The surface this binder covers, on a bacterial heme-binding protein, consists of stretches of helix and the loops beside them, where greasy side chains mix with polar groups and glycine backbone. Every structure here is a prediction, and every verdict on binding is inferred from those structures, with nothing measured.

Target sequence: MTVTARSLKLTHAGALKALAAAAAKAEEIGVPQNVSIVDEGGNLLAFVRTDGARLLSRETSLSKAISAASHRQPTGRLDGAAEMKLAVASGGRLTNLPGGLPIVIDGVCVGGVGVGSGTGAEDVIVARAALAAIGADDQTP

Starting binder: SSRARRMFDEAAEGLTPEQRRTLGTIFYQYLDDHRFEDKADIAREFKKVVRSFFEAAGIDDPADFRSLLKLLDNPRFVDFLMALAQ

In silico complex, binder last:
């Protein structure tokens, strides 16, 4: 019996590369964004607020990233009743609002990306660009 | 603002401090996720949020529910919500 295991982990360099791609996509589509990249434990690795992005989205982008990493699936898949129960049970630390995607590499969820300030669809476009930049599995909400 | 916070705290005085904090966080999340055209739109949407919150939290107190709905009929409070969406 062993009490430890090796695991695949997202590096800060990978997180920064994903973040840069998200910021570039936000510029390309003309929608200012907040982007958070977290590791598999929900710990923040990288964050950017592009010029003009809403201040409120700082917290929301983080919640979406953590939720995606925790559930290992895109945010936005729960129905309205389950969505509110998740928010209540977590004290708002977890969310079902669209714009969070899990970062999956070689079959392992190594973290999450969360995007706020746009519509849900715009947020997902930016989040997918982050995944593509580091060769993570594409995620469709 | 401290005025908006006092209005919210008074309307939500029947909720526990944790419930008040959670509802406030949820309000911020929905302000970020949505675009609002006018005060009627934001008031209508946030009344749905309050209803869903009470159902999910298992809060069965009509007076507390009505107090929060009255807050969302107050133009000054709705103006604060719209300003926060900036």

The binder lays its second helix across the target's L56, T60, M84 and G92, while its third helix meets M84, K85 and V88. Its fifth helix and the loop after its second reach the target's R54. Each variant makes substitutions in the baseline, the best design so far, and is compared with it.

Q: True or false: Q29E with A85I strengthens predicted binding to the target.

A: False; predicted binding gets weaker. The binder's Q29, in helix 2, hydrogen-bonds to the backbone of the target's G92, whereas glutamate only rests against the target's T60 and L97. Glutamine can donate a hydrogen bond and charged glutamate cannot, which may matter here. In helix 5, I85 also loses the backbone bond that alanine makes to the target's R54, so either substitution could be responsible.

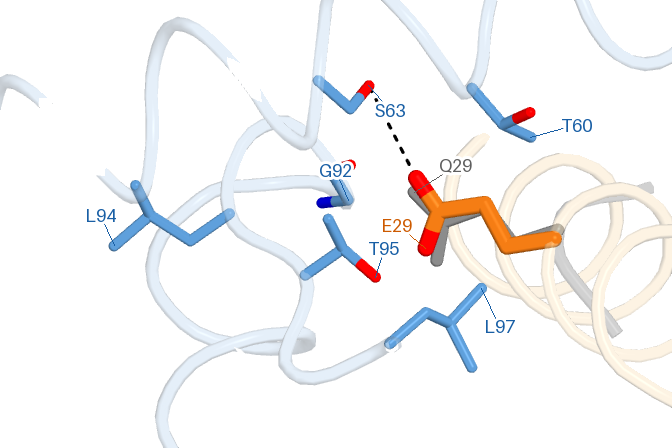
Q29E near the target's T60, G92 and L97, with the old side chain gray, the new one orange and target residues blue. Each close-up shows one of several predicted models, with close polar atoms joined by dashes; only those that persist from model to model count as bonds in the text.

Q: After R35Y and A56Y, does the modelled binder hold the target more or less avidly?

A: Far less avidly, it seems. The binder's loop residue R35 hydrogen-bonds to the backbone of the target's S117, despite lying near the like charge of the target's R54. Tyrosine there finds no lasting contact. In helix 3, Y56 keeps alanine's packing on the target's M84 and K85 and adds A81, but the binder's Y30 loses M84. The larger ring evidently does not make up for what is lost.

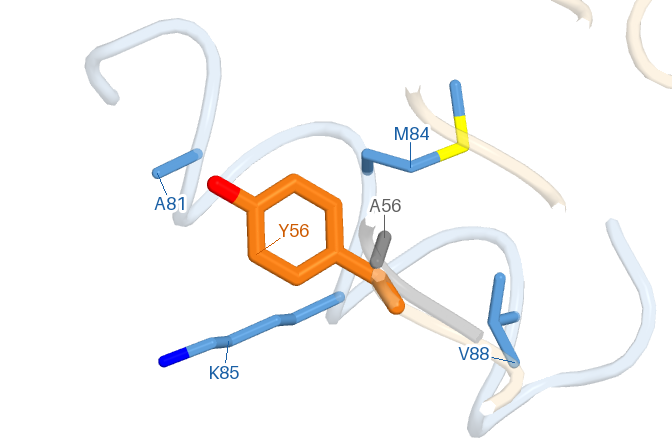
A56Y beside the target's A81, M84, K85 and V88.

Q: What verdict would you give Q29I, R35E and A85Q for binding the target?

A: Strongly unfavourable; predicted binding drops steeply. I29 lies against the target's T60 and L97 but has no polar group to offer G92. A negative charge at binder position 35 might seem a good match for the target's R54, yet E35 makes no stable contact and the S117 bond is gone. The binder's positions 85 and 31 also lose their backbone bonds to R54.

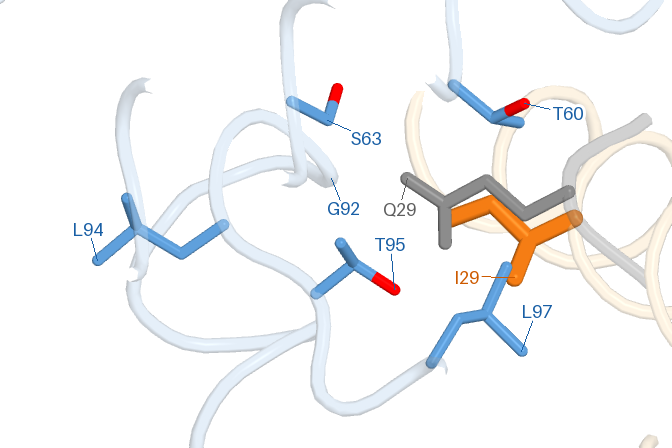
Q29I among the target's T60, G92, T95 and L97.

Q: True or false: L31V, D32S and R35Q together strengthen modelled binding.

A: False; modelled binding weakens. The binder's D32, late in helix 2, hydrogen-bonds to the target's S57 and T60, packs on L56 and bonds through its backbone to R54. Serine, shorter and uncharged, keeps only a backbone bond to S57. V31 gives up leucine's contacts with the target's R54 and L56, and Q35 holds nothing steadily. The binder's D33 gains a salt bridge to the target's K64, apparently too little to compensate.

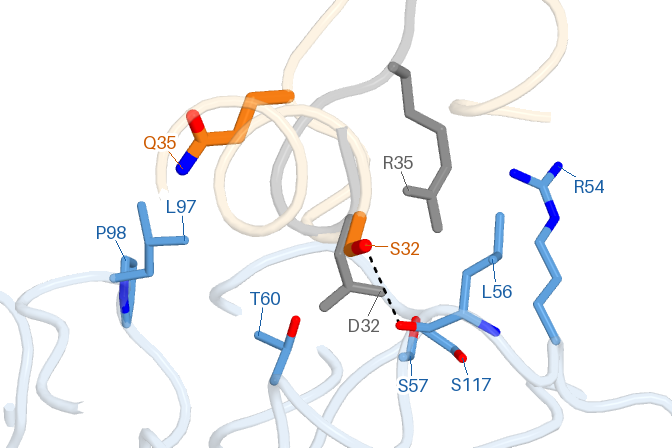
D32S and R35Q with the target's R54, S57, T60 and S117.

Q: After T25S, R35L and A85V, is the target predicted to be bound more or less avidly?

A: Less avidly, by the prediction. In helix 2, S25 trades threonine's packing on the target's G92 for a hydrogen bond to its backbone. But L35 cannot replace arginine's bond to the target's S117, V85 only grazes R54, and the binder's L31 lets go of the target's R54 and L56. The weakening probably comes from that side of the interface.

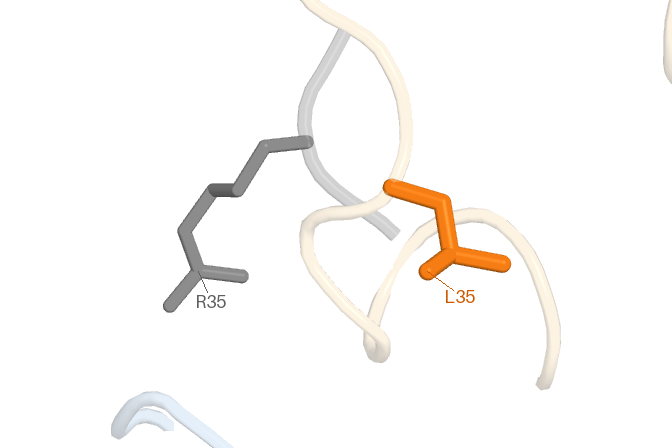
R35L, with the old binder superimposed on the new pose and no target residue near enough to draw.

Q: What verdict would you give T22V, Y30W and L84Y?

A: Unfavourable; computed binding goes down. V22 packs on the target's G91 just as threonine does. The binder's Y30, also in helix 2, hydrogen-bonds to the target's E83 and packs on M84, while tryptophan does neither and merely brushes L97. Losing the tyrosine hydroxyl is a plausible cost, even though Y84, in binder helix 5, gains packing and a backbone bond at the target's R54.

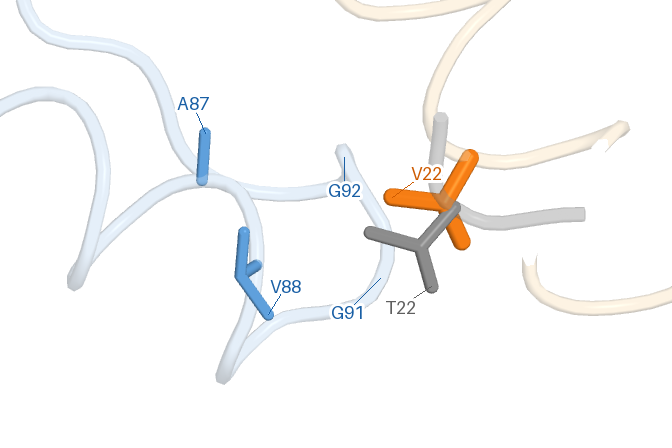
T22V beside the target's A87, V88, G91 and G92.

Q: True or false: T25R with D33H strengthens predicted binding.

A: True, predicted binding improves. R25 keeps the packing on the target's G92 and adds a hydrogen bond to the G91 backbone, although it approaches the positive R93. At the end of helix 2, H33 spreads over the target's L97 and P98, where aspartate packs only on L97. A ring probably suits that nonpolar patch better than a carboxylate. The binder's Q29 also gains bonds to the target's L94 backbone and T95. The pair shares the credit, and both substitutions enter the baseline.

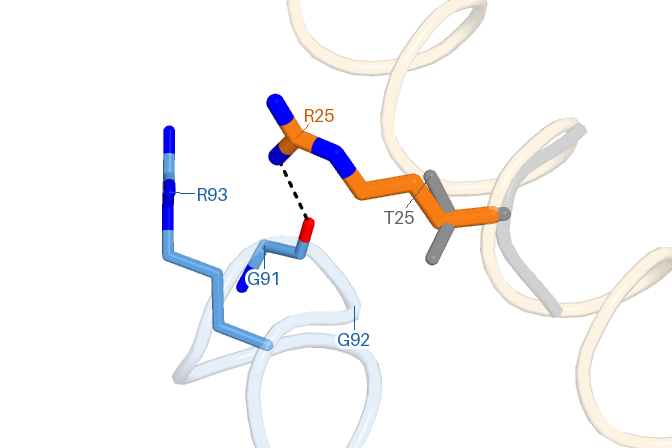
T25R next to the target's G91, G92 and R93.

Q: After F53L and L84Y, does the modelled binder grip more or less avidly?

A: Much less avidly, it seems. L53, in helix 3, still packs on the target's V88, and Y84 settles on the target's L56, which leucine hardly reaches. The losses lie elsewhere: the binder's I26 leaves the target's M84, and its Q29 loses T60 and the L94 backbone. The phenylalanine may help position helix 2, but the local contacts do not explain so large a fall.

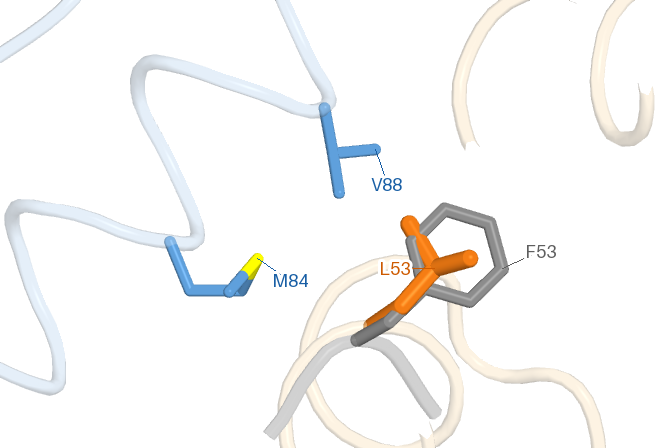
F53L facing the target's M84 and V88.

Q: What verdict would you give H33T, R35V and L84Y?

A: Unfavourable; predicted binding declines. T33 keeps the packing on the target's L97 and P98 and adds a bond to K64. V35 exchanges the S117 bond for packing on the target's T119, and Y84 again meets L56. Meanwhile the binder's D32 loses its hydrogen bond to the target's T60, and Q29 loses T60 and L94. These polar anchors may be worth more than the new contacts.

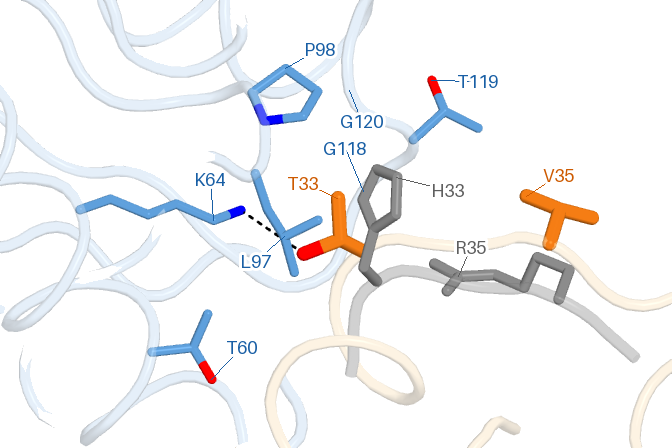
H33T and R35V near the target's K64, L97, P98 and T119.

Q: True or false: Q29I, L31F and R35S strengthen the modelled complex.

A: False; modelled binding gets far weaker, and the binder can no longer be placed reliably. We can only say what is at stake: Q29's bonds to the target's G92, L94 and T95, L31's contacts with R54 and L56, and R35's bond to S117. Every replacement of the binder's R35 has come in a weaker variant, though always alongside other substitutions.

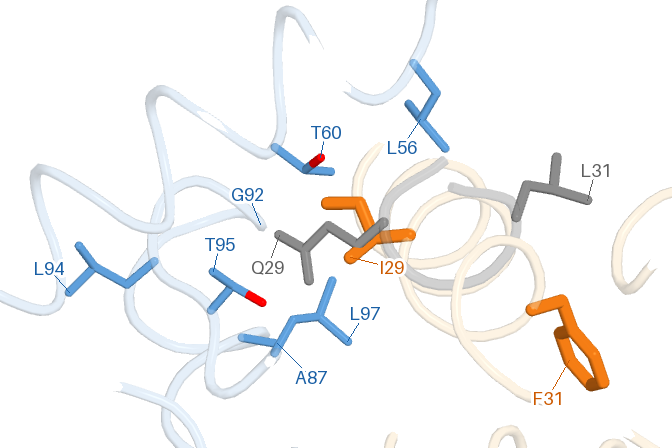
Q29I and L31F with the target's L56, T60, G92 and T95.

Q: After E45H, F77Y and A85I, is predicted binding more or less avid?

A: More avid, it seems. Binder positions 45, in helix 3, and 77, in helix 5, have no lasting target contact before or after. I85 keeps the backbone bond to the target's R54 and adds packing against it, as a larger aliphatic side chain can along an arginine. Yet A85I also appears in the weaker variant with Q29E, so its value may depend on context. With the binder's Q29 and L31 each losing a bond, the contacts explain the gain only partly. All three substitutions join the baseline.

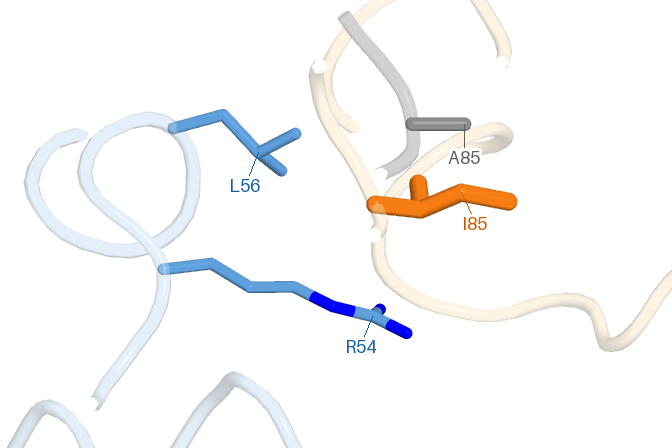
A85I beside the target's R54 and L56.

Q: What verdict would you give R25H, L31M and F53K?

A: Strongly unfavourable; predicted binding falls sharply, and no trustworthy pose emerges. In this baseline, the binder's R25 forms a salt bridge with the target's E59, which the shorter, mostly neutral histidine is unlikely to keep. F53K puts a charge where a ring packs on the target's greasy V88. Both are likelier causes than changing L31, which by now only skims the target's R54.

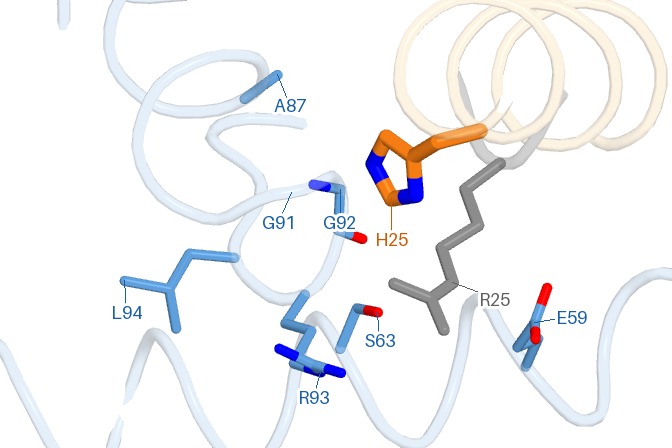
R25H, with the variant superimposed on the earlier design's pose, near the target's E59, G91, G92 and R93.

Q: True or false: H34Y with F65L strengthens computed binding.

A: False; computed binding is essentially unchanged. Y34, in the loop after helix 2, packs on the target's L97, where histidine has no steady partner. Binder position 65, in helix 4, stays clear of the target. The binder's D32 loses a bond to the target's S117 backbone and its A56 leaves V88, so gains and losses may cancel. The baseline stays as it is.

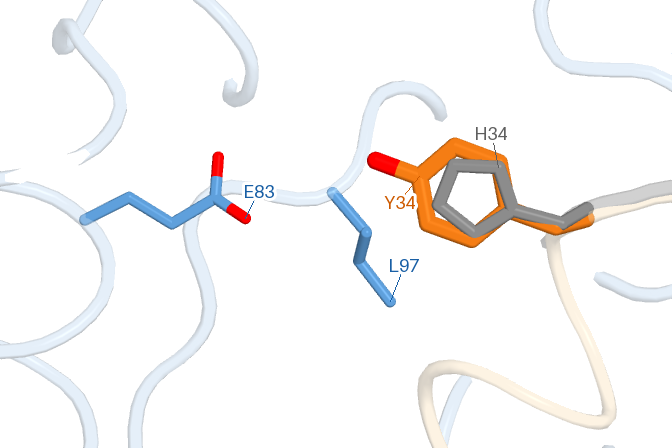
H34Y with the target's E83 and L97.

Q: After R66Q and A83R, does the modelled binder hold on more or less avidly?

A: Apparently neither; predicted binding looks unchanged. These binder positions, in helices 4 and 5, make no lasting contact with the target in either form, so moving a positive charge between them seems to matter little. Neither substitution is kept.

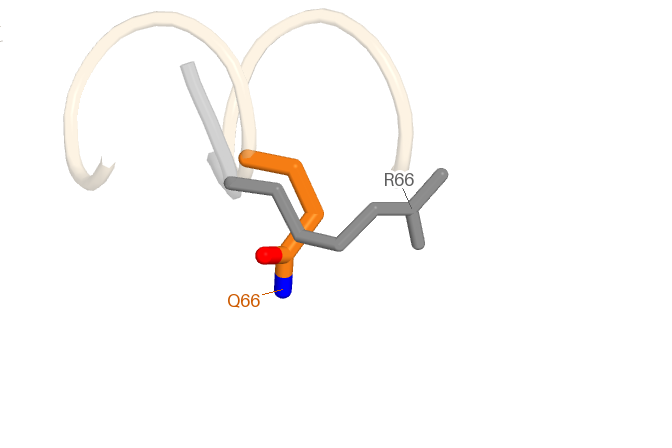
R66Q, with no target residue close enough to show.

Q: What verdict would you give Q29E, V49F and L84I?

A: Strongly unfavourable; modelled binding drops a long way. E29 bonds to the target's S63 but again forfeits the G92 backbone. F49, in helix 3, now packs on the target's M84, while the binder's I26 loses M84 and its Y30 loses E83. The new ring may be crowding out existing contacts. I84, like leucine, scarcely meets the target's L56.

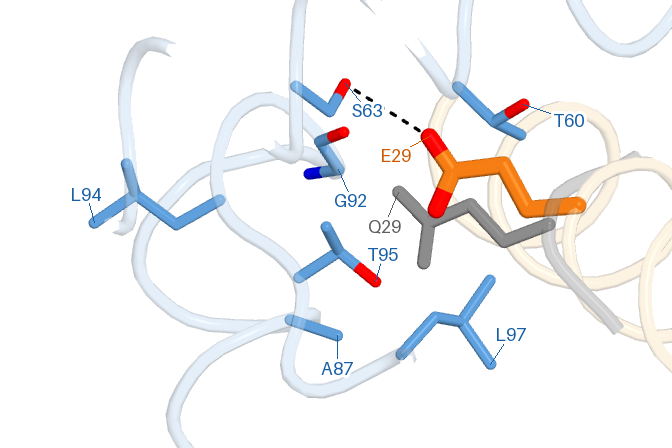
Q29E among the target's T60, S63 and G92.

Q: True or false: T22A, R25Q and D32E strengthen predicted binding.

A: False; predicted binding gets much weaker. A22 still packs on the target's G91, but Q25 loses the E59 salt bridge and the G91 bond. E32, one carbon longer than aspartate, gains a salt bridge to the target's K64 but nears the negative D123 and gives up bonds to T60 and R54. With serine also faring poorly, binder position 32 seems suited to aspartate's length and charge.

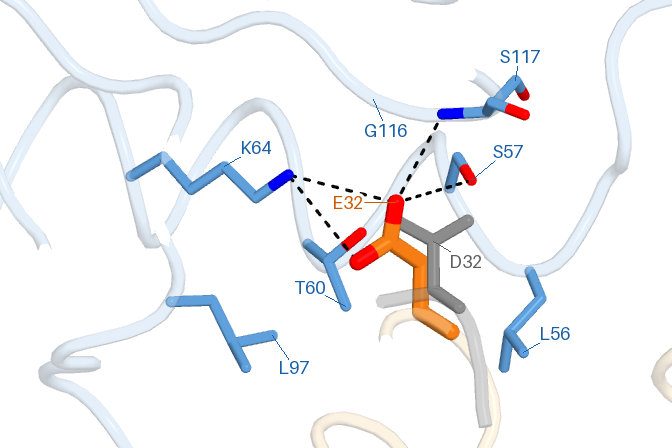
D32E with the target's S57, T60, K64 and S117.

Q: After R25H, Q29W and A56T, is modelled binding more or less avid?

A: Less avid, it seems. W29 packs broadly, on the target's T60, A87, G92, L94, T95 and L97, but lacks glutamine's bond to G92. H25 keeps only its packing on G92, losing the bridge to the target's E59. T56 touches the same residues as alanine. The extra packing apparently cannot repay the lost polar contacts.

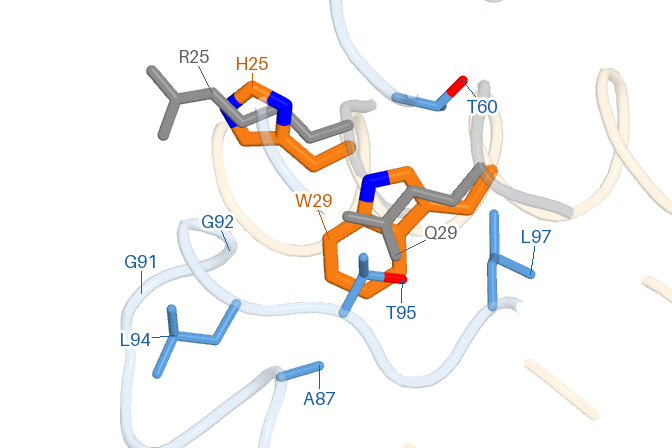
Q29W and R25H near the target's T60, G92, T95 and L97.

Q: What verdict would you give F27M, Y28F and H34Y?

A: Favourable; predicted binding goes up. In helix 2, F28 packs on the target's L56, which the baseline's tyrosine only grazes, and a ring without a hydroxyl may suit that leucine better. M27 has no steady target contact, and Y34 again packs on the target's L97. The binder's Q29, D32 and H33 gain bonds to the target's S63, S57 and K64 respectively, though bonds to the G91 and S117 backbones go. Since H34Y brings no gain when paired with F65L, the substitutions at 27 and 28 may matter more, but none is tested alone. All three are kept.

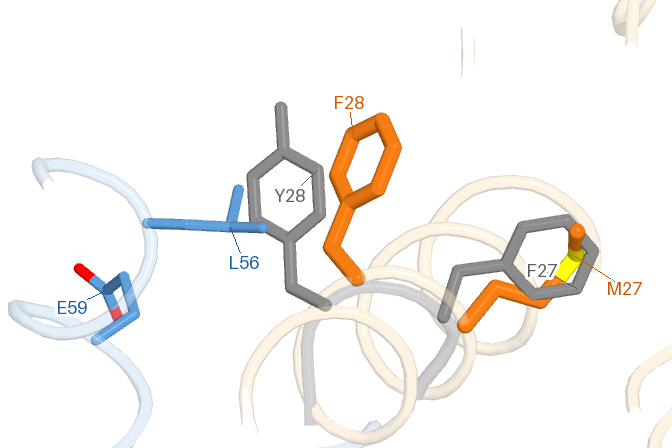
Y28F and F27M beside the target's L56 and E59.

That variant is the best overall, predicted to bind far better than the start, with a confidently modelled interface. It carries T25R, F27M, Y28F, D33H, H34Y, E45H, F77Y and A85I.

Final binder: SSRARRMFDEAAEGLTPEQRRTLGRIMFQYLDHYRFEDKADIARHFKKVVRSFFEAAGIDDPADFRSLLKLLDNPRYVDFLMALIQ

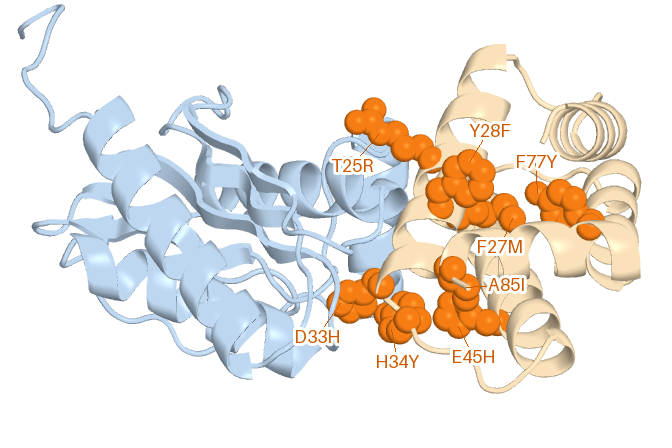
The whole final complex, with the target pale blue, the binder pale orange and side chains that differ from the start as orange spheres.

What does this target want from a binder? Since substitutions come in groups, the lessons are inferences, but the predictions favor a helix 2 with well-placed polar side chains. They favor arginine at binder position 25 for the target's E59, glutamine at 29 for G92 and S63, tyrosine at 30 for E83, and aspartate at 32 for R54, S57 and T60. Just beyond the helix, they favor arginine at 35 for the target's S117 and G118 backbone.

Around these, they favor close packing: the binder's I26 on the target's M84 and A87, F28 and L31 on L56, H33 on L97 and P98, F53 on V88, a small residue at 56 against M84 and K85, and I85 along R54.

They disfavor trading the hydrogen bonds at binder positions 29 and 35 for greasy bulk or negative charge, shortening R25, resizing D32, replacing F53, and putting large rings at 49, 56 or 84. A new contact tends to bring no predicted benefit when established ones are lost to make it.